A nanobody against a STAS/SEC14 domain-containing protein

The starting design was a nanobody (VHH) set against the helices, strands and loops of a STAS/SEC14 domain-containing protein from Chloroflexota, possibly one domain of a longer chain. All structures here were modelled, so every effect on binding is a prediction rather than a measurement.

Target sequence: MPVTLELIENGRVLSVTFIDPWAMSDALSLFPELERIYNAAERPIHALIDARQSKLPSSGALRARESPAFKHPMSGHMAVVGAASVVRAVAETVFRLARFQRVTFFDTYEEGLAFLRTLLAQEAEASADSQATMNS

Starting nanobody: QVQLQESGGGLVQAGGSLRLSCAASGSVSRNYVITWYRQAPGKQREWVATMANPDNIRYASSVEGRFTLSRDNAKNTVYLQMNSLKPEDTAVYYCNLIQGKDMYWGQGTQVTVSS

Structure prediction before any mutation:
């Protein structure tokens, strides 16, 4: 499977792994499942894009701009890990055209995952604060 | 709306230290995440460090052990202490604030490390 999807961090992070060779149709085929996951979400779901084994940019990359991961109200922040420079440049063009700004690039998987865990920890604190009888 | 102002950049010799500040103003919530990024000439922007609170801080491997994040909640200011600076640390350093799905950027501060 050249493009695979897994929910991790107790359903709070969508992990998507790209392994060469992959085609844009492989990525697009995930869109119905992404939509279903986001539609069922009660809290925003972040994304971890594992590009460590993706060295070649895919033809037709702009077709990805309609992804639920960019457009759905329940999509959160995106961490892209291990992207080669040319793959990153293509991805940044797609993000710009999708008007998606909630993305950060990391050299390692561990750094990207730690970043997302930091966001999850902040969200847990924010939820606890909102339930407290705090002044505005 | 949140405004971020970086300061503390400058020219320093290799092995030296600098402390960058990121002051946040406007509608800043109590629960925000500060991230520092840097961009060297001709290079893509890279992640440096992220802090949600004093017990939840992460650093890029290239700076771990040399850089330290801290926060002054009374001033809504985050500091990046940069020790043992190398010429490779030369870059414009950007402060970024995340609260919920909102993401805010400062204008950047130049750090130049001479050999």
């Amino acid at each position: 499977m050249p493009v695979t999807l897994e929910l991790i961090e107790n359903g709070r992070v969508l992990s998507v792994t790209f392994i060469d060779p992959w085609a844009m149709s492989d990525a697009l085929s995930l869109f119905p499942e992404l939509e279903r996951i986001y539609n069922a979400a009660e809290r925003p779901i972040h994304a971890l894009i594992d590009a460590r084994q993706s060295k070649l940019p895919s033809s037709g990359a702009l077709r990805a701009r309609e992804s639920p991961a960019f457009k759905h109200p329940m999509s959160g922040h995106m961490a892209v890990v291990g992207a080669a420079s040319v793959v990153r440049a293509v991805a940044e063009t797609v993000f710009r055209l999708a008007r998606f700004q909630r993305v950060t690039f990391f050299d390692t998987y561990e750094e990207g995952l730690a970043f997302l865990r930091t966001l999850l920890a902040q969200e847990a604190e924010a939820s606890a604060d909102s339930q407290a009888t705090m002044n505005s | 709306q949140v405004q971020l102002q970086e300061s503390g950049g400058g020219l320093v010799q290799a092995g030296g230290s600098l402390r960058l500040s990121c002051a946040a103003s406007g509608s800043v919530s109590r629960n925000y995440v500060i991230t520092w990024y840097r961009q060297a000439p001709g290079k893509q922007r890279e992640w440096v460090a992220t802090m949600a609170n004093p017990d939840n801080i992460r650093y890029a491997s290239s700076v771990e052990g040399r850089f330290t994040l801290s926060r002054d909640n009374a001033k809504n200011t985050v500091y990046l202490q940069m020790n043992s600076l190398k010429p490779e640390d030369t870059a414009v350093y950007y402060c970024n604030l995340i609260q919920g799905k909102d993401m805010y950027w400062g204008q950047g501060t130049q750090v130049t490390v001479s050999s």

Numbering is sequential along each chain and follows no antibody scheme. The nanobody's CDR1 and CDR2 loops lay along the target's helical stretch from Glu111 to Asp129, while CDR3 reached target His77 and Arg102. The framework also took part: binder Tyr37 and Trp47 rested on the target strand bearing Thr104, and binder Gln44 and Arg45 met target Arg88. Each variant was made from, and compared with, the best design so far, called the parent.

1. The first variant had proline in place of Thr50 and valine in place of Ile98. Thr50 had rested on target Phe115 and Thr118, and Ile98 on target His77, Phe115 and Leu119. Predicted affinity decreased sharply, and no reliable binding arrangement emerged. Proline may have distorted the backbone, or the shorter valine left a cavity, but the two effects were not separated.

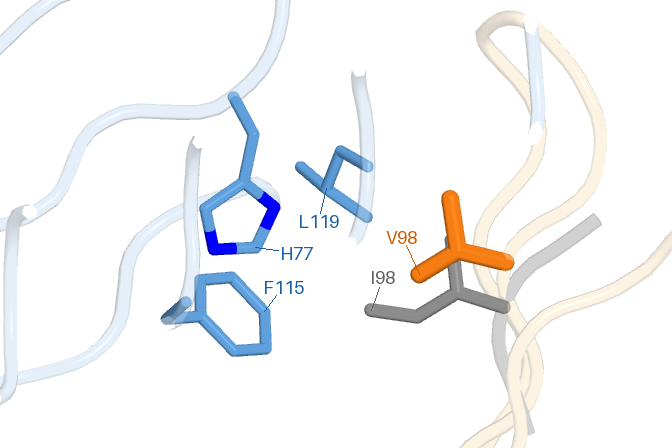
Valine in place of Ile98 beside target His77, Phe115 and Leu119, with the old side chain gray, the new one orange and target residues blue. The close-ups each come from a single predicted structure, whose polar contacts are dashed; the discussion ignores those that don't recur across predictions.

2. Tyrosine in place of Asn31 came with arginine in place of Asp55. Asn31 had touched target Gln122 and Ala126 and hydrogen-bonded to Gln122 and Asp129, whereas Asp55 had no lasting partner. The variant was superior by the score and became the parent. Tyr31 kept those bonds and also lay against target Glu125 and Asp129, Arg55 formed a salt bridge with Glu125, and the binder's Tyr32 backbone bonded to Gln122. Broader packing or a better charge match with this acidic patch could explain the gain.

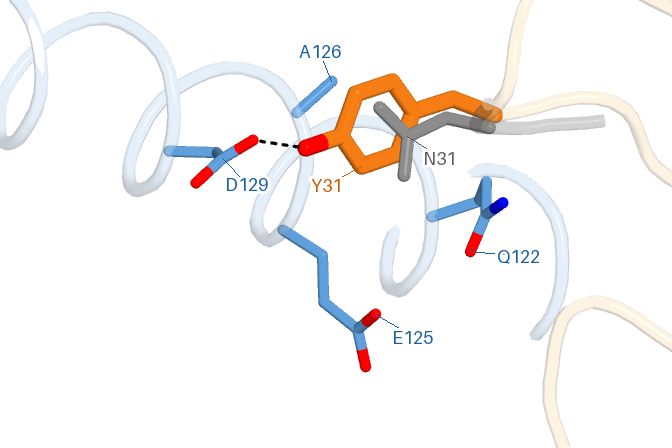
Tyrosine in place of Asn31, with target Gln122, Glu125, Ala126 and Asp129.

3. Methionine in place of Tyr31 and asparagine in place of Arg55 altered the ring spanning target Gln122 to Asp129 and the charge paired with Glu125. Predicted affinity decreased. Met31 touched Glu125 and Ala126 without hydrogen bonds, Asn55 found no steady partner, and backbone bonds from binder Tyr32 and Gly100 disappeared. The combined loss of polar contacts probably contributed.

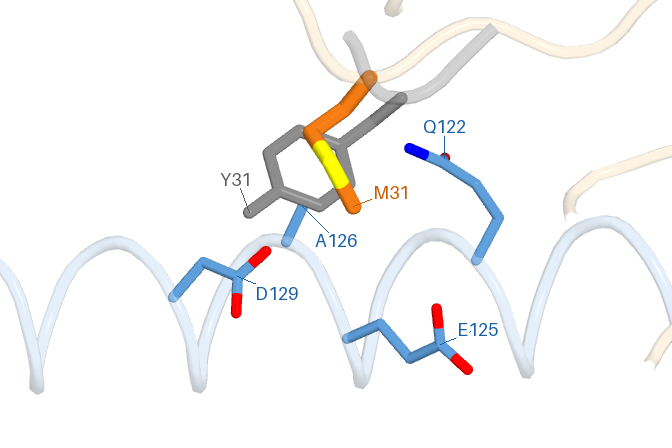
Methionine in place of Tyr31, with target Gln122, Glu125, Ala126 and Asp129.

4. Leucine was put in place of Lys101, a CDR3 residue that had bonded to the backbone of target Pro73 and Ser75 and leaned on Pro44 and Arg102. Predicted affinity increased greatly, and the mutation was carried forward. Leu101 nestled against target Pro44, Gly76 and Arg102. Exchanging a positive charge beside Arg102 for nonpolar contact probably outweighed the lost bonds, at least in this parent.

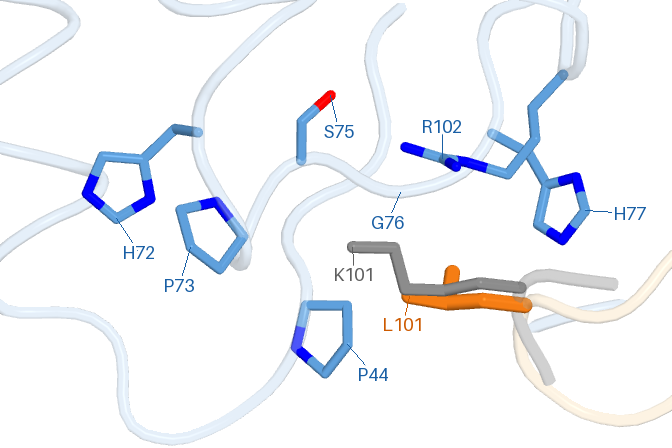
Leucine in place of Lys101, with target Pro44, Pro73, Ser75, Gly76 and Arg102.

5. In CDR2, glycine in place of Ala52 accompanied asparagine in place of Arg58. The old residues had touched target Gln122 and Ala114, respectively. This variant proved superior by the score and took over as parent. Gly52 only grazed the helix, but Asn58 hydrogen-bonded to target Thr118, which binder Val33 now also reached. The smaller residues may have let the helix settle closer, though neither was tested alone.

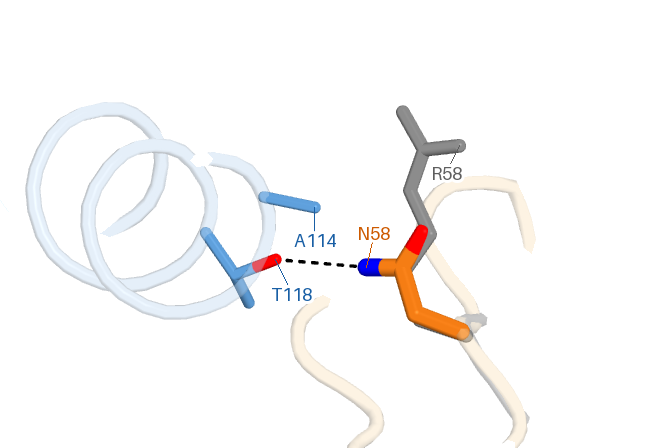
Asparagine in place of Arg58, with target Ala114 and Thr118.

6. Glutamine in place of Asn56 lengthened a side chain that had touched and hydrogen-bonded to target Thr118. Predicted affinity was essentially unchanged, and the parent was kept. Gln56 lay against target Thr118 and Ala121 without the bond, so added packing may have offset its loss.

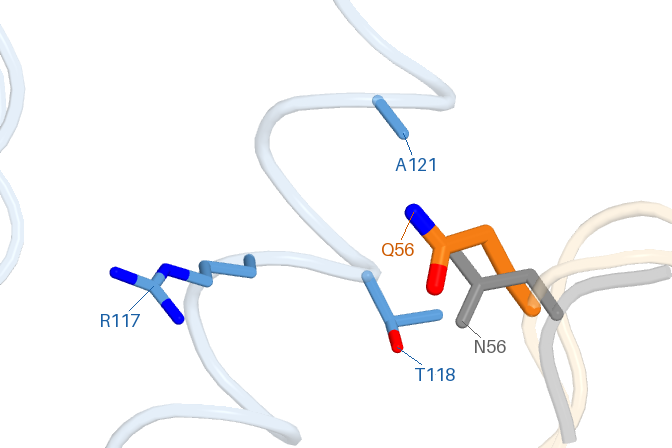
Glutamine in place of Asn56, with target Arg117, Thr118 and Ala121.

7. Methionine was tried in place of Leu101, which had contacted target Pro44, Gly76 and Arg102. The variant was level with the parent by the score and was not adopted. Methionine met the same residues, suggesting that either uncharged, hydrophobic side chain suited this site.

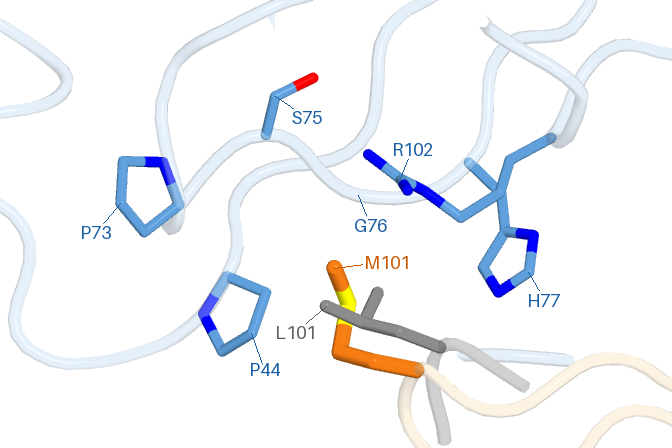
Methionine in place of Leu101, with target Pro44, Gly76 and Arg102.

8. Asparagine in place of Tyr31 was paired with methionine in place of Ile34. Tyr31 had engaged target Gln122, Glu125, Ala126 and Asp129, while Ile34 made no steady contact. Predicted affinity hardly moved, and the parent remained. Asn31 kept all but the Asp129 contacts, and Met34 stayed outside the interface. The aromatic ring therefore seemed dispensable here.

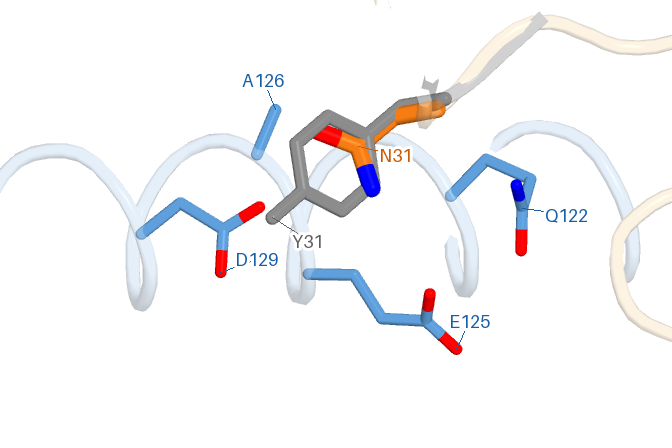
Asparagine in place of Tyr31, with target Gln122, Glu125, Ala126 and Asp129.

9. This variant carried arginine in place of Asn53, which had hydrogen-bonded to target Glu125, and serine in place of Gly100, whose backbone had bonded to target His77. By the score it roughly matched the parent, which stayed. Arg53 formed a salt bridge with Glu125, and Ser100 preserved the backbone bond. The new ion pair may have repaid little more than the cost of shedding its water.

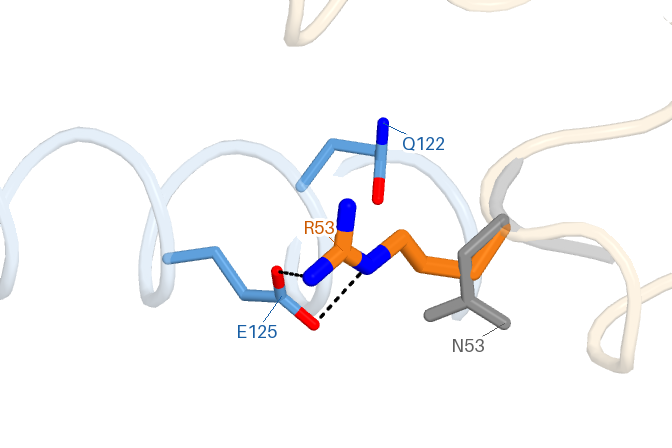
Arginine in place of Asn53, with target Gln122 and Glu125.

10. Leucine went in place of Asn56, a hydrogen-bond partner of target Thr118. There was no appreciable change in predicted affinity, and the mutation was set aside. Leu56 merely brushed target Thr118, Ala121 and Gln122, again suggesting that the bond from this position mattered little.

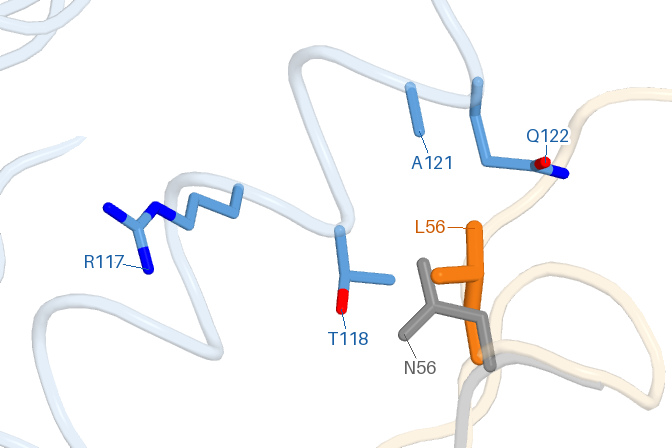
Leucine in place of Asn56, with target Thr118, Ala121 and Gln122.

11. Histidine in place of Tyr32 came with aspartate in place of Gly52. Tyr32 had bonded through its backbone to target Gln122, and Gly52 had skimmed target Thr118 and Gln122. The result was inferior by the score. His32 kept the bond, Asp52 pressed against Thr118 and Gln122, and binder Asn56 lost its packing on Thr118. A carboxylate in that confined space was a plausible cause, although the histidine could also have contributed.

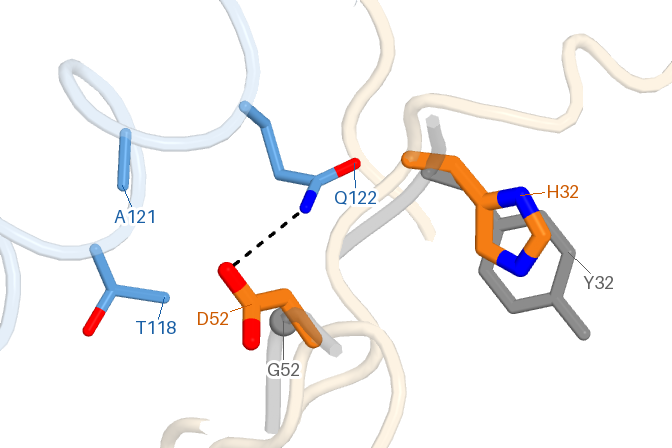
Aspartate in place of Gly52 and histidine in place of Tyr32, with target Thr118, Ala121 and Gln122.

12. Phenylalanine in place of Tyr31 and leucine in place of Asn56 changed side chains that had hydrogen-bonded to target Asp129 and Thr118, respectively. Predicted affinity held steady, leaving the parent in place. Both bonds vanished, as did that from binder Tyr32, but Phe31 retained the ring's packing and the backbone bond to target Gln122. The tyrosine hydroxyl apparently added little.

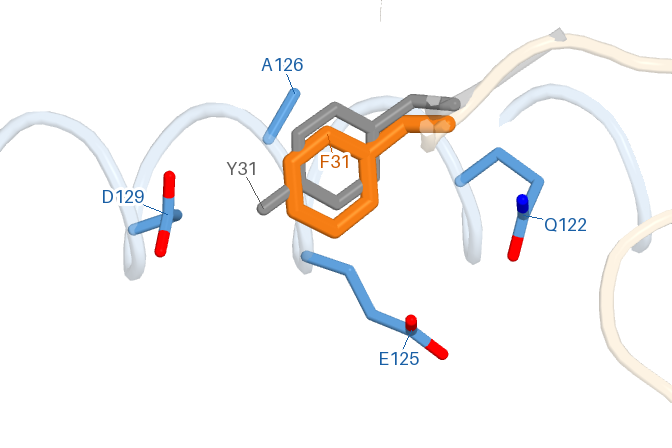
Phenylalanine in place of Tyr31, with target Gln122, Glu125, Ala126 and Asp129.

13. Glycine in place of Tyr31 was combined with tyrosine in place of Asn58. Tyr31 had covered target Glu125, Ala126 and Asp129, and Asn58 had bonded to target Thr118. A decrease in predicted affinity followed. Gly31 scarcely reached target Gln122, Tyr58 rested on target Ala114, and Thr118 lost its bonds to binder positions 56 and 58. Uncovering the helix, loosening CDR1 or crowding CDR2 could each have been responsible.

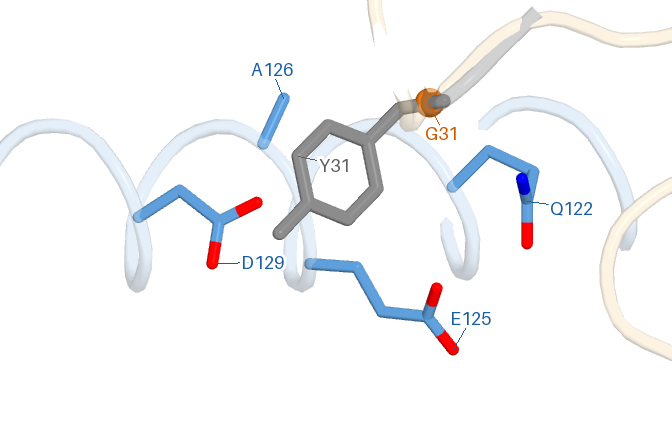
Glycine in place of Tyr31, with target Gln122, Glu125, Ala126 and Asp129.

14. Aspartate in place of Val33 accompanied alanine in place of Asn56. Val33 had sat against target Thr118, Leu119 and Gln122, and Asn56 had bonded to Thr118. The variant was far inferior by the score. The nanobody adopted a different pose, in which neither new residue held a steady contact. Since other replacements of Asn56 had been tolerated, the likelier cause was a charge facing the hydrophobic Leu119.

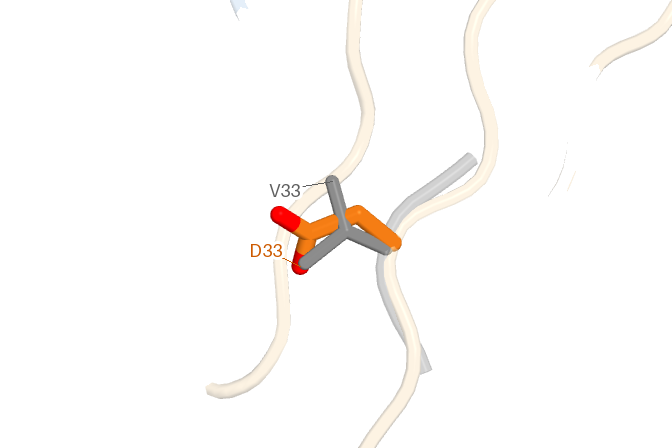
Aspartate in place of Val33, with the parent laid onto the variant's pose and no target residue near enough to draw.

15. Isoleucine was placed at the site of Thr50, which had rested on target Phe115 and Thr118. Predicted affinity stayed about the same, and the parent was retained. Ile50 kept both contacts. Binder Trp47 and Asn58 gained packing on target Phe115 and Ala114, while binder Tyr32 lost its bond and Val33 left Thr118, so the changes may have cancelled.

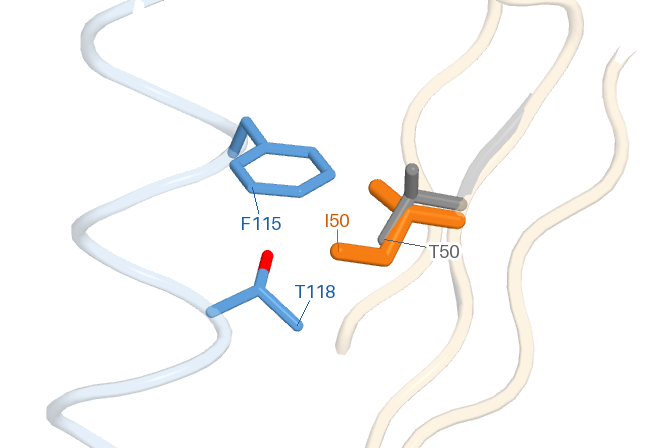
Isoleucine in place of Thr50, with target Phe115 and Thr118.

16. Isoleucine in place of Asn58 exchanged an amide bonded to target Thr118 for a branched hydrocarbon. The score did not distinguish the variant from the parent, which stood. Ile58 lay on target Ala114 and Phe115, apparently trading a hydrogen bond for packing of similar worth.

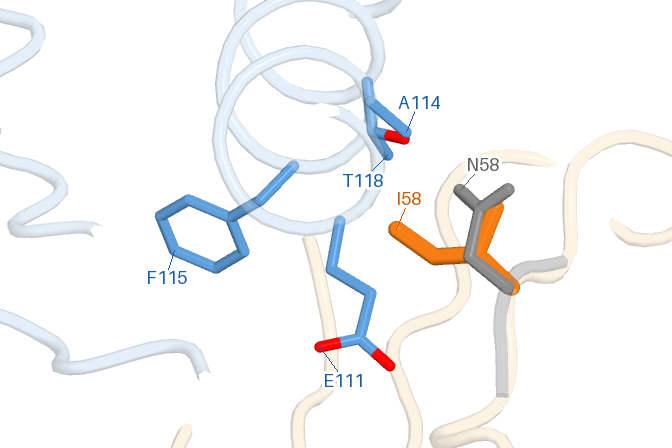
Isoleucine in place of Asn58, with target Glu111, Ala114, Phe115 and Thr118.

17. Asparagine was introduced in place of both Thr35, which had grazed target Phe115, and Gly100, which had bonded to target His77. Predicted affinity was much as before, and neither mutation was kept. Both contacts persisted, probably because the first was marginal and the second depended only on the backbone.

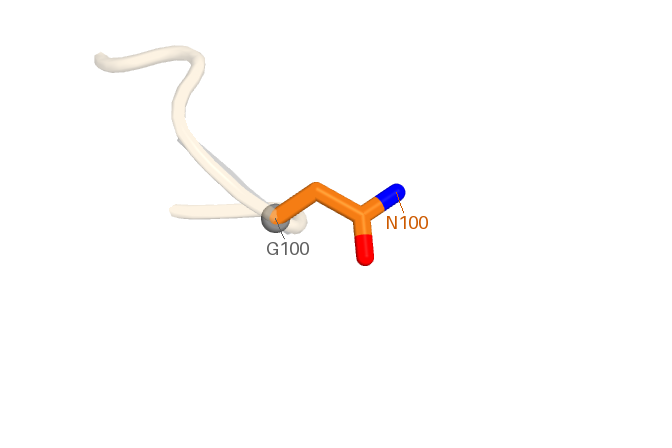
Asparagine in place of Gly100, with no target residue near enough to draw.

18. Lysine in place of Leu101 came with glutamine in place of Met103. Leu101 had touched target Pro44, Gly76 and Arg102, and Met103 had touched target His77 and Arg102. The variant was comparable to the parent by the score and did not replace it. Lys101 again bonded to the backbone of target Pro73 and Ser75 beside the like charge of Arg102, while Gln103 touched His77 and bonded to the backbone of target Gln101. Given the large effect in variant 4, glutamine may have compensated for the lysine, but the contacts did not settle this.

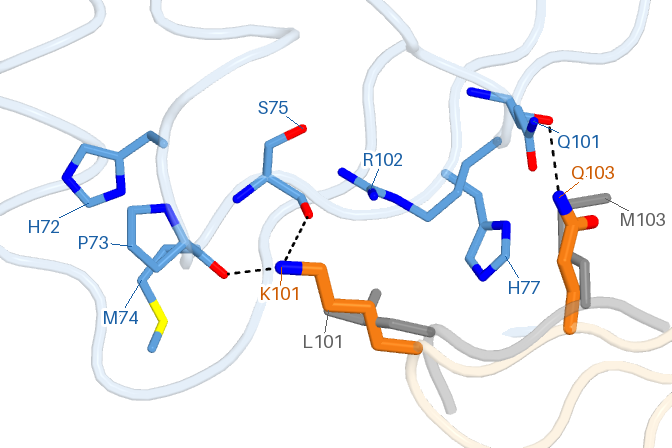
Lysine in place of Leu101 and glutamine in place of Met103, with target Pro73, Ser75, His77, Gln101 and Arg102.

The best design was variant 5, carrying Tyr31, Gly52, Arg55, Asn58 and Leu101. It was far superior to the start by the score, and its interface was modelled with confidence. Binder Arg30 formed a salt bridge with target Asp129, although the earlier bridge from Arg55 was no longer among the steady contacts.

Final nanobody: QVQLQESGGGLVQAGGSLRLSCAASGSVSRYYVITWYRQAPGKQREWVATMGNPRNINYASSVEGRFTLSRDNAKNTVYLQMNSLKPEDTAVYYCNLIQGLDMYWGQGTQVTVSS

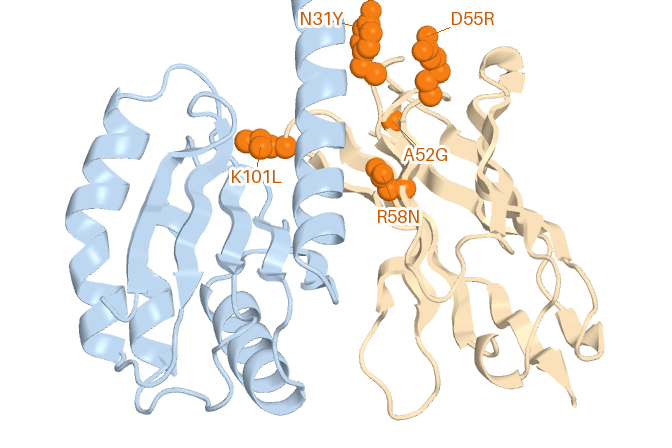
The whole final complex, with the target pale blue, the binder pale orange and side chains that differ from the start as orange spheres.

For this target, the predictions favored leucine or methionine at binder position 101, against target Pro44, Gly76 and Arg102. Leucine there gave the only gain traced to a single mutation, and lysine matched it only in a variant that also carried Gln103. The favored designs kept binder Val33, Ile98 and threonine or isoleucine at 50 over target Phe115, Thr118 and Leu119, with the untested framework contacts alongside.

Farther along the helix, the predictions accepted tyrosine, phenylalanine or asparagine at binder position 31, each preserving the backbone bond to target Gln122. They leaned toward arginine at 55, glycine at 52 and asparagine or isoleucine at 58, while positions 56 and 100 were permissive. They argued against aspartate at 33 or 52, proline at 50 with valine at 98, and glycine or methionine at 31, though each of these warnings came from paired mutations.